# Side-chain swaps in a nanobody directed at an acylphosphatase

An aspartate on a β-strand stood out in the target site, because consecutive residues of the nanobody's CDR3 loop converged on it. The target was an acylphosphatase from Candidatus Cloacimonadota. All structures and outcomes described here were computed by structure prediction, and real binding may differ.

Target sequence: MRTLHIIATGIVQGVCFRYFTSYNARQFGIHGYVKNLSNGDVEIIAQGETQNLQPFLEKLKLGPPAARIDDIKIEEDPEQIEYDSFEITY

Starting nanobody: QVQLQESGGGLVQAGGSLRVSCAASGRTAGTYNIAWFRQAPGKEREFLAAMLRVGLTVYGDSVRGRFTISRDYAKNSVDLQLDGLRPEDTAVYYCAAVLRVSISLRPEDAEYWGQGTQVTVSS

The two are predicted to dock like this:
């Protein structure tokens, strides 16, 4: 099980991106959260098995129809927090 | 300190294939993700694909479906399989060590570089 810290950049707020992320996280069994940042980016913590994280990331690269995904930055999260759900947070 | 060494370049006919390999060594090598770039004559280095140390893969837009990144556990290397090669794929192919991967990875994001391996595709 791996935990990723992900930052999505572009036109990603106000375009249903957090809802899109939450829906796909649940489809692939990914736990964590998605949150709008004050700088206009979206932060995602995604926890799951590598085989489930891969298709989840591919969905994030596509994004919902109204979004423009300019970049997705990915690193392993050093925190060892276990998540039991996927939440939209504020 | 991380050292990166590429291998597997060479001359190939259009439509052919090559596999280039990246071996990483050094005390902190295991903390980095591995990315492949290329640099054609007169162009900037271009991101191709990355392998995160957790096994995830990320591809740049320009090479989708033709190049495949993988880890070779027997060689302890990160490989890029280059299929369907065209003359415009002629470039020096570089391995890079990066802490953070992105879908738009740039050369300035790399901490360490290999010396590169030349791939030449003849028509």

Residues are numbered sequentially along each chain, without an antibody numbering scheme. In the starting model, CDR3 ran along the target strand from that aspartate, Asp71, to Glu75. CDR2 lay against the target's strand residues Arg2, Leu4, Ile74 and Glu76 and a helix spanning Thr50 to Lys61. Each mutant was made from, and compared with, the best design so far, termed the incumbent.

## Ser102→Phe

Ser102, in CDR3, hydrogen-bonded to target Asp71 and lay against target Lys73. The phenylalanine mutant was predicted to bind worse. The ring touched both residues but could not supply the hydrogen bond, and binder Arg100 came close to the like charge of Lys73. This polar spot probably suited a small hydroxyl better than a bulky ring.

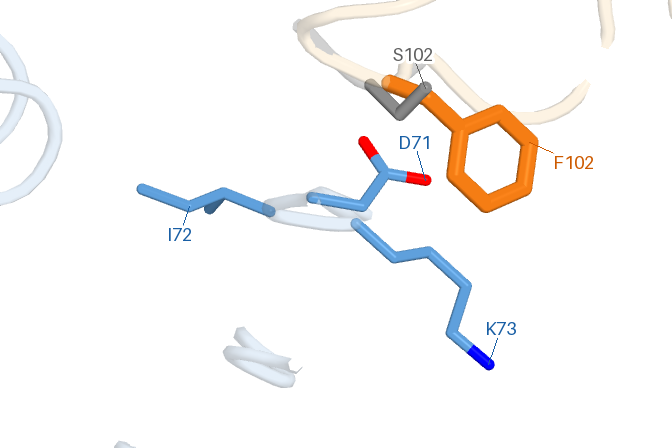
Ser102→Phe beside target Asp71, Ile72 and Lys73, with the old side chain gray, the new one orange and target residues blue. Each close-up shows one of several predicted models, with close polar atoms joined by dashes; some don't hold up in repeat predictions, and the text doesn't count them.

## Val54→Ile and Leu99→Lys

Val54, in CDR2, rested on target Arg2 and Glu76, with its backbone hydrogen-bonded to target Thr50. Leu99, in CDR3, only grazed target Glu75. The modelled interface improved, and this mutant became the incumbent. Ile54 kept the Arg2 and Thr50 contacts but not that with Glu76, while Lys99 remained peripheral. Extra nonpolar bulk or a positive charge near Glu75 may have helped, although the contacts showed no clear cause.

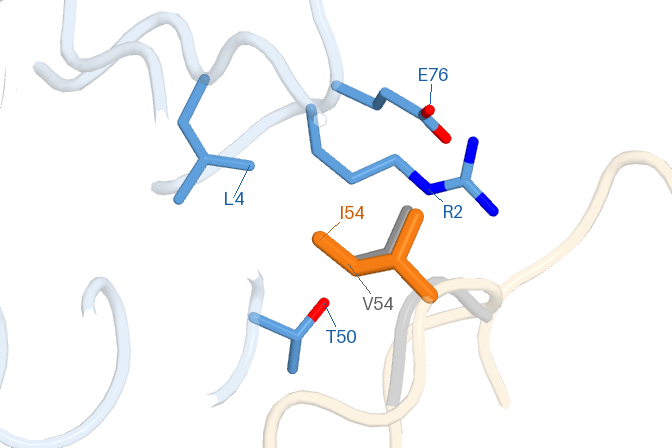
Val54→Ile with target Arg2, Leu4, Thr50 and Glu76.

## Ile103→Trp and Ser104→His

Ile103, in CDR3, sat against target Lys61, Asp71 and Ile72 and made backbone hydrogen bonds to the latter two. Its neighbor Ser104 hydrogen-bonded to Asp71. Together the swaps were predicted to be neutral and were not retained. Trp103 preserved the isoleucine's contacts and reached target Ile69, while His104 lay against Asp71 and bonded to the backbone of target Asp70. Binder Arg53 also approached the like charge of target Arg2. There appeared to be room for larger side chains here, but no net reward.

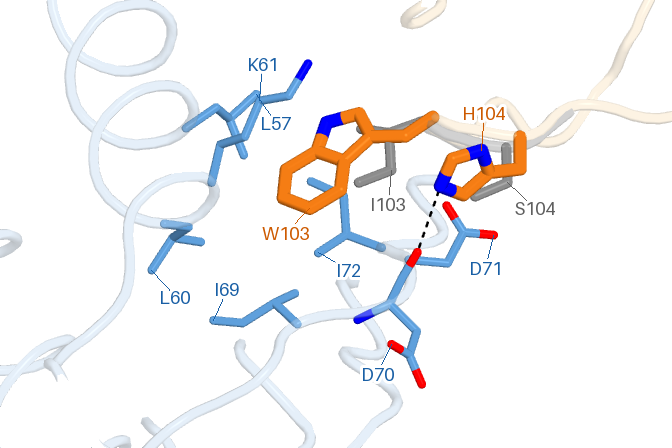
Ile103→Trp and Ser104→His near target Lys61, Ile69, Asp70, Asp71 and Ile72.

## Ser104→Ile, Arg106→Lys and Asp109→Glu

Of these CDR3 residues, only Ser104 engaged the target steadily, through backbone and side-chain hydrogen bonds to Asp71. The mutant was a better predicted binder, and all three swaps were carried forward. Ile104 exchanged those bonds for a packing contact with Asp71, while Lys106 and Glu109 made no lasting contact. The serine's bonds were evidently dispensable in this combination, but the gain could not be assigned to any one swap.

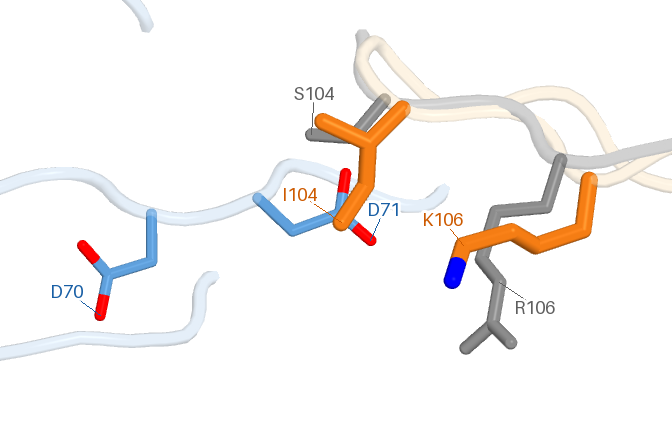
Ser104→Ile and Arg106→Lys with target Asp70 and Asp71.

## Thr57→Tyr, Val101→Trp and Ser102→His

Thr57, in CDR2, hydrogen-bonded to target Gln54 through both backbone and side chain. In CDR3, Val101 paired its backbone with target Ile74, and Ser102 contacted target Asp71 and Lys73. The modelled interface deteriorated sharply. Tyr57 lost the side-chain bond, although Trp101 kept the backbone pairing and His102 still bonded to Asp71. Elsewhere, binder Ile54 lost its bond to target Thr50, and binder Arg100 no longer rested on target Lys73 and Glu75. The aromatic side chains together may have disturbed the seating of both loops.

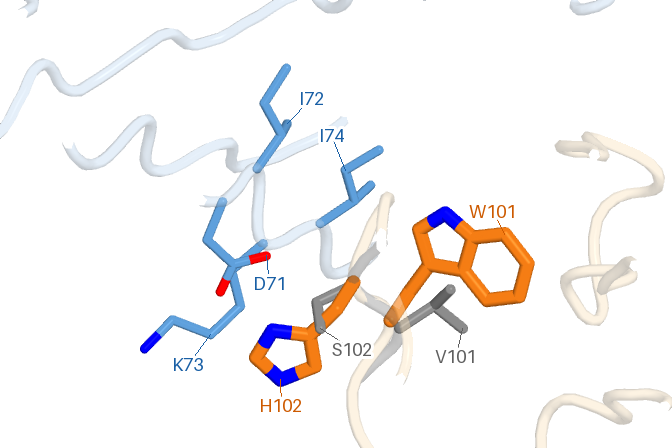
Val101→Trp and Ser102→His along target Asp71, Ile72, Lys73 and Ile74.

## Leu105→Gly

Leu105, in CDR3, had no persistent contact with the target. Removing its side chain was predicted to be beneficial, and the mutant became the incumbent. Gly105 also stayed clear of the target, but binder Leu52 gained contact with target Ile74 and binder Ser102 lost contact with target Lys73. The effect was presumably indirect, perhaps because glycine let the loop adopt a more favorable backbone shape.

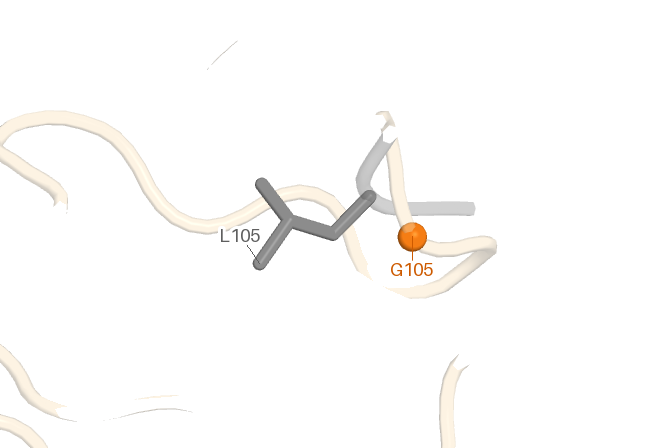
Leu105→Gly, with no target residue near enough to be drawn.

## Leu56→Ile

Leu56, in CDR2, nestled against Leu53, Gln54 and Leu57 of the target helix. The isoleucine mutant was a poorer predicted binder. Ile56 kept both leucine contacts but lost Gln54, and binder Leu52 parted from target Ile74. Because the two side chains are isomers, shape was the likely cause: branching next to the backbone seemed to fit this helical surface less well.

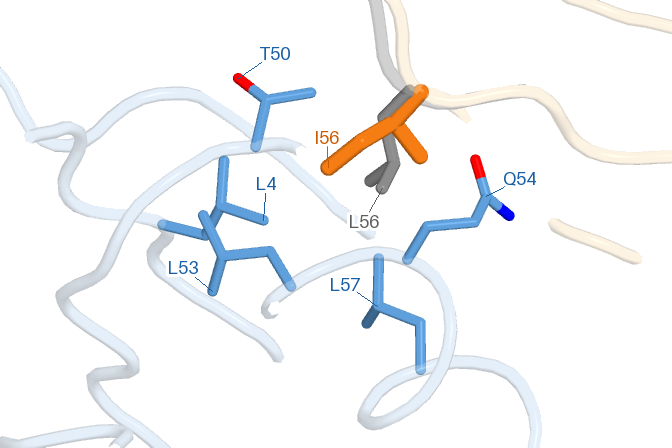
Leu56→Ile among target Leu4, Thr50, Leu53, Gln54 and Leu57.

## Ile54→Gly and Ile104→Ser

In the incumbent's model, Ile54 now covered target Arg2, Leu4 and Glu76, and Ile104 leaned on target Asp71. The pair of swaps was predicted to be harmful. Gly54 retained only the backbone bond to target Thr50, and binder Arg53 lost its salt bridge to Glu76. Ser104 recovered its hydrogen bonds to Asp71, and binder Leu56 picked up Leu4 and Thr50. These gains apparently failed to offset the loss of nonpolar bulk, though either swap could have been responsible.

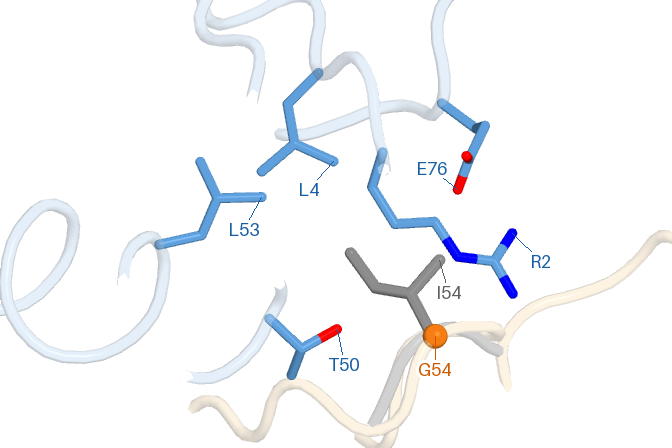
Ile54→Gly with target Arg2, Leu4, Thr50, Leu53 and Glu76.

## Lys99→Leu, Ser102→Asn and Ile104→Val

Within CDR3, Lys99 brushed target Ile74 and Glu75, Ser102 hydrogen-bonded to target Asp71, and Ile104 lay against that same aspartate. This mutant was predicted to bind much worse. Leu99 stayed marginal, Asn102 bonded to Asp71 and the backbone of target Ile72, and Val104 spread onto target Lys61, Ile69 and Ile72. However, binder Ile103 lost its backbone bond to Asp71, and binder Thr57 lost its side-chain bond to target Gln54. The new contacts probably reflected a displaced loop more than a better fit.

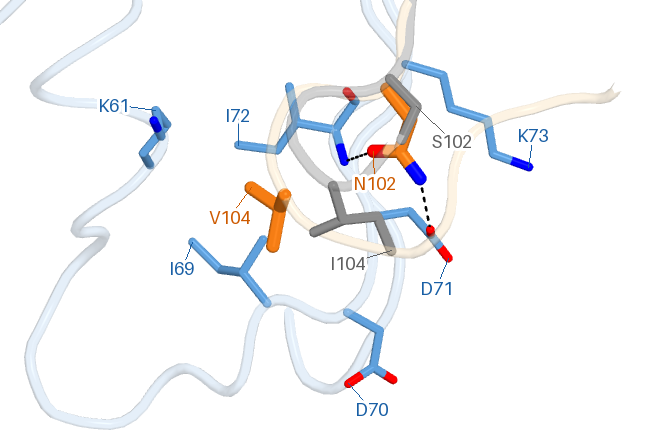
Ile104→Val and Ser102→Asn near target Lys61 and Ile69 to Lys73, with the old binder laid onto the new pose.

## Ile54→Ser, Thr57→Met and Gly105→Leu

In CDR2, Ile54 covered target Arg2, Leu4 and Glu76, and Thr57 hydrogen-bonded to target Gln54. Gly105, in CDR3, lay off the interface. The combination was predicted to be strongly deleterious. Ser54 gained hydrogen bonds to Glu76 but gave up Leu4, and Met57 kept only the backbone bond to Gln54 while resting against it. Leu105 made no steady contact, and binder Leu52 moved from target Ile74 to Glu76. Restoring Leu105 undid a favorable swap, so the CDR2 changes need not have caused the whole decline.

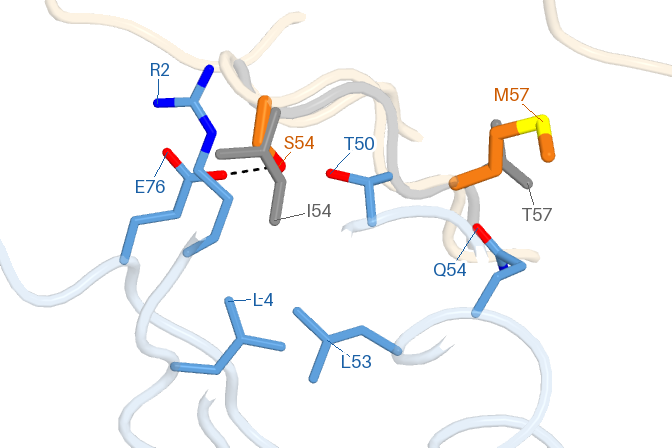
Ile54→Ser and Thr57→Met with target Arg2, Leu4, Thr50, Leu53, Gln54 and Glu76.

## Arg100→Tyr

Arg100, in CDR3, lay across target Lys73 and Glu75. With tyrosine in its place, the modelled interface deteriorated. Tyr100 touched only Glu75, and binder Ile54 lost target Leu4, although binder Glu109 formed a salt bridge with Lys73. Arginine's long, flexible side chain and its positive charge near Glu75 probably suited this strand better than a neutral ring.

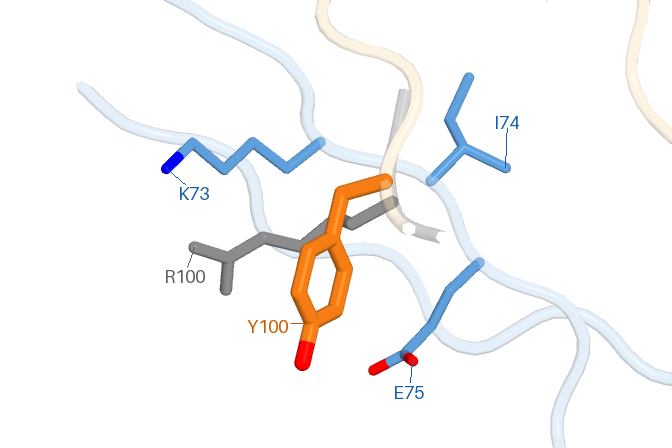
Arg100→Tyr beside target Lys73, Ile74 and Glu75.

## Ile54→Leu

Ile54 bridged target Arg2, Leu4 and Glu76 from CDR2. Its isomer leucine was predicted to be deleterious. Leu54 kept Arg2, Leu4 and the backbone bond to target Thr50, but lost Glu76. Binder Leu56 gained Leu4 and Thr50, while binder Thr57 lost its side-chain bond to target Gln54. This single swap suggested that isoleucine's shape mattered in addition to its hydrophobicity.

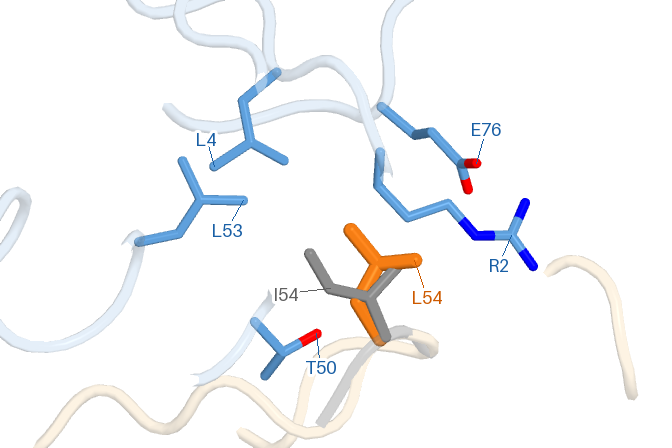
Ile54→Leu among target Arg2, Leu4, Thr50, Leu53 and Glu76.

## Arg53→Tyr

Arg53, in CDR2, lay against target Glu76 and formed a salt bridge with it. Tyrosine made the nanobody a poorer predicted binder. Tyr53 still touched and hydrogen-bonded to Glu76, but the charge pairing was gone, as was the contact between binder Ile54 and that glutamate. A neutral hydroxyl was apparently an incomplete substitute for a positive charge.

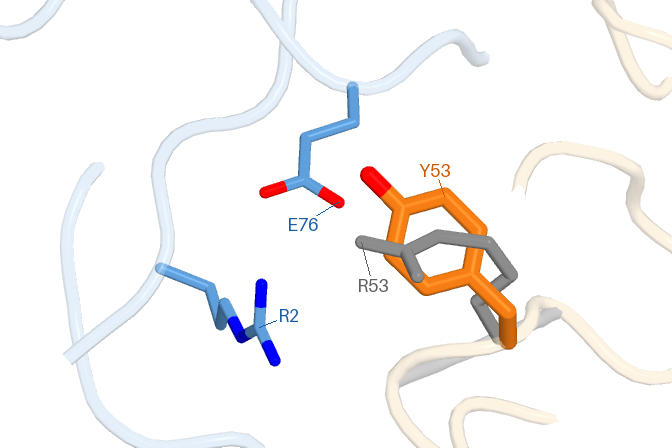
Arg53→Tyr with target Arg2 and Glu76.

## Ile103→Thr

Ile103 lay between Lys61 of the target helix and Asp71 and Ile72 of the target strand, with its backbone bonded to that strand. The threonine mutant was predicted to bind far worse. It could not be placed reliably on the target, so no new contacts could be assigned. Threonine keeps isoleucine's branching but is smaller and polar. Since tryptophan had been tolerated alongside His104, the position probably required substantial nonpolar bulk.

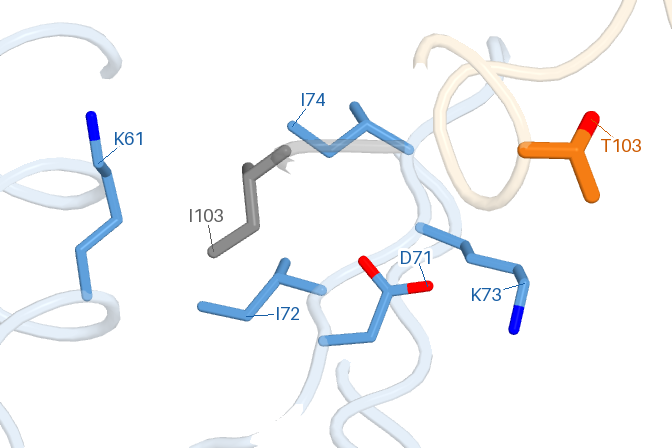
Ile103→Thr near target Lys61 and Asp71 to Ile74, with the mutant laid onto the earlier design's pose.

## Val58→Gln and Ile103→Asp

Val58, in CDR2, made only glancing contact with target Leu57 and Ile74, whereas Ile103 sat firmly against target Lys61, Asp71 and Ile72. These swaps were predicted to be very harmful, and the binding pose was again uncertain. Aspartate would remove nonpolar bulk and put a negative charge near Asp71. The threonine result suggested that this could suffice, although a contribution from Gln58 could not be excluded.

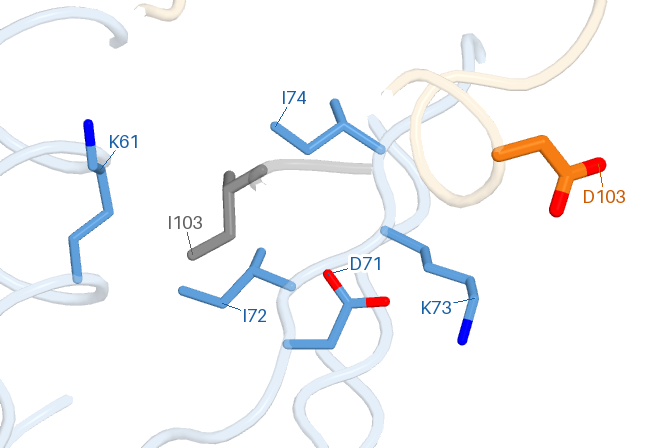
Ile103→Asp near target Lys61 and Asp71 to Ile74, with the mutant laid onto the earlier design's pose.

## Ser102→Ile and Glu109→Asp

In CDR3, Ser102 hydrogen-bonded to target Asp71, and Glu109 just reached target Lys73. The modelled interface deteriorated markedly. Ile102 rested on Lys73 without the hydrogen bond, and Asp109 had no steady contact. Binder Ile103 lost its backbone bond to Asp71, and binder Leu52 and Ile54 lost target Ile74 and Glu76, respectively. As with phenylalanine, a larger nonpolar residue at position 102 was the likelier cause, though it was not tested alone here.

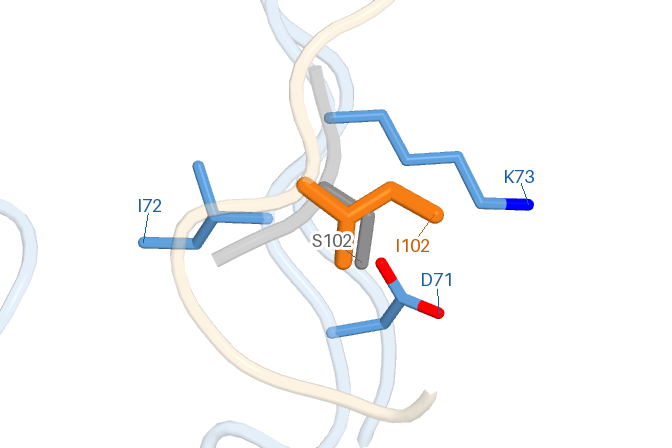
Ser102→Ile beside target Asp71, Ile72 and Lys73.

## The resulting design

The best design overall was the incumbent established by Leu105→Gly, which also carried Val54→Ile, Leu99→Lys, Ser104→Ile, Arg106→Lys and Asp109→Glu. It was predicted to bind far better than the starting nanobody. Its interface was modelled with confidence, although binder Arg64 and Lys106 lay near the like charges of target Lys61 and Lys73, respectively.

Final nanobody: QVQLQESGGGLVQAGGSLRVSCAASGRTAGTYNIAWFRQAPGKEREFLAAMLRIGLTVYGDSVRGRFTISRDYAKNSVDLQLDGLRPEDTAVYYCAAVKRVSIIGKPEEAEYWGQGTQVTVSS

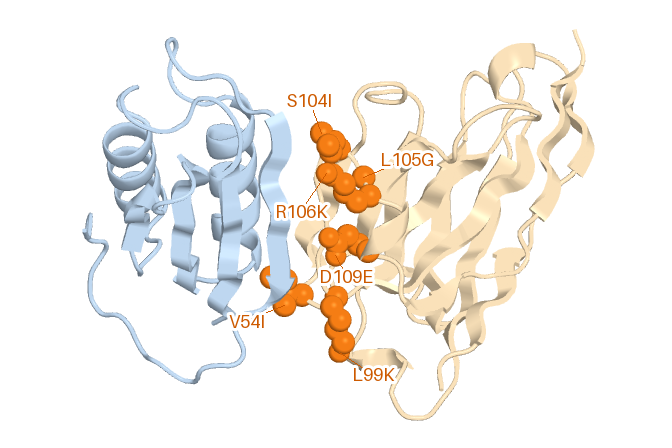
The final complex, with the target pale blue, the binder pale orange and side chains that differ from the start shown as orange spheres.

## What the target wants from a binder

Along the target strand, the predictions favored backbone pairing of binder Val101 with target Ile74 and of binder Ile103 with target Ile72. Position 103 called for a large nonpolar side chain, and position 100 for arginine across target Lys73 and Glu75. Serine was preferred at 102. Every mutant with a larger residue there fared worse, even when the hydrogen bond to target Asp71 survived, although only phenylalanine was tested alone. Glycine was favored over leucine at 105, while support for Lys99, Ile104, Lys106 and Glu109 came only from combined swaps.

In CDR2, the predictions favored Arg53 paired with target Glu76, Ile54 over target Arg2 and Leu4, and Leu56 against the target helix. Thr57, bonded to target Gln54, also seemed worth keeping, though it was never changed alone. They argued against small polar residues at 103, tyrosine in place of either interface arginine, and even the exchange of leucine and isoleucine at 54 or 56.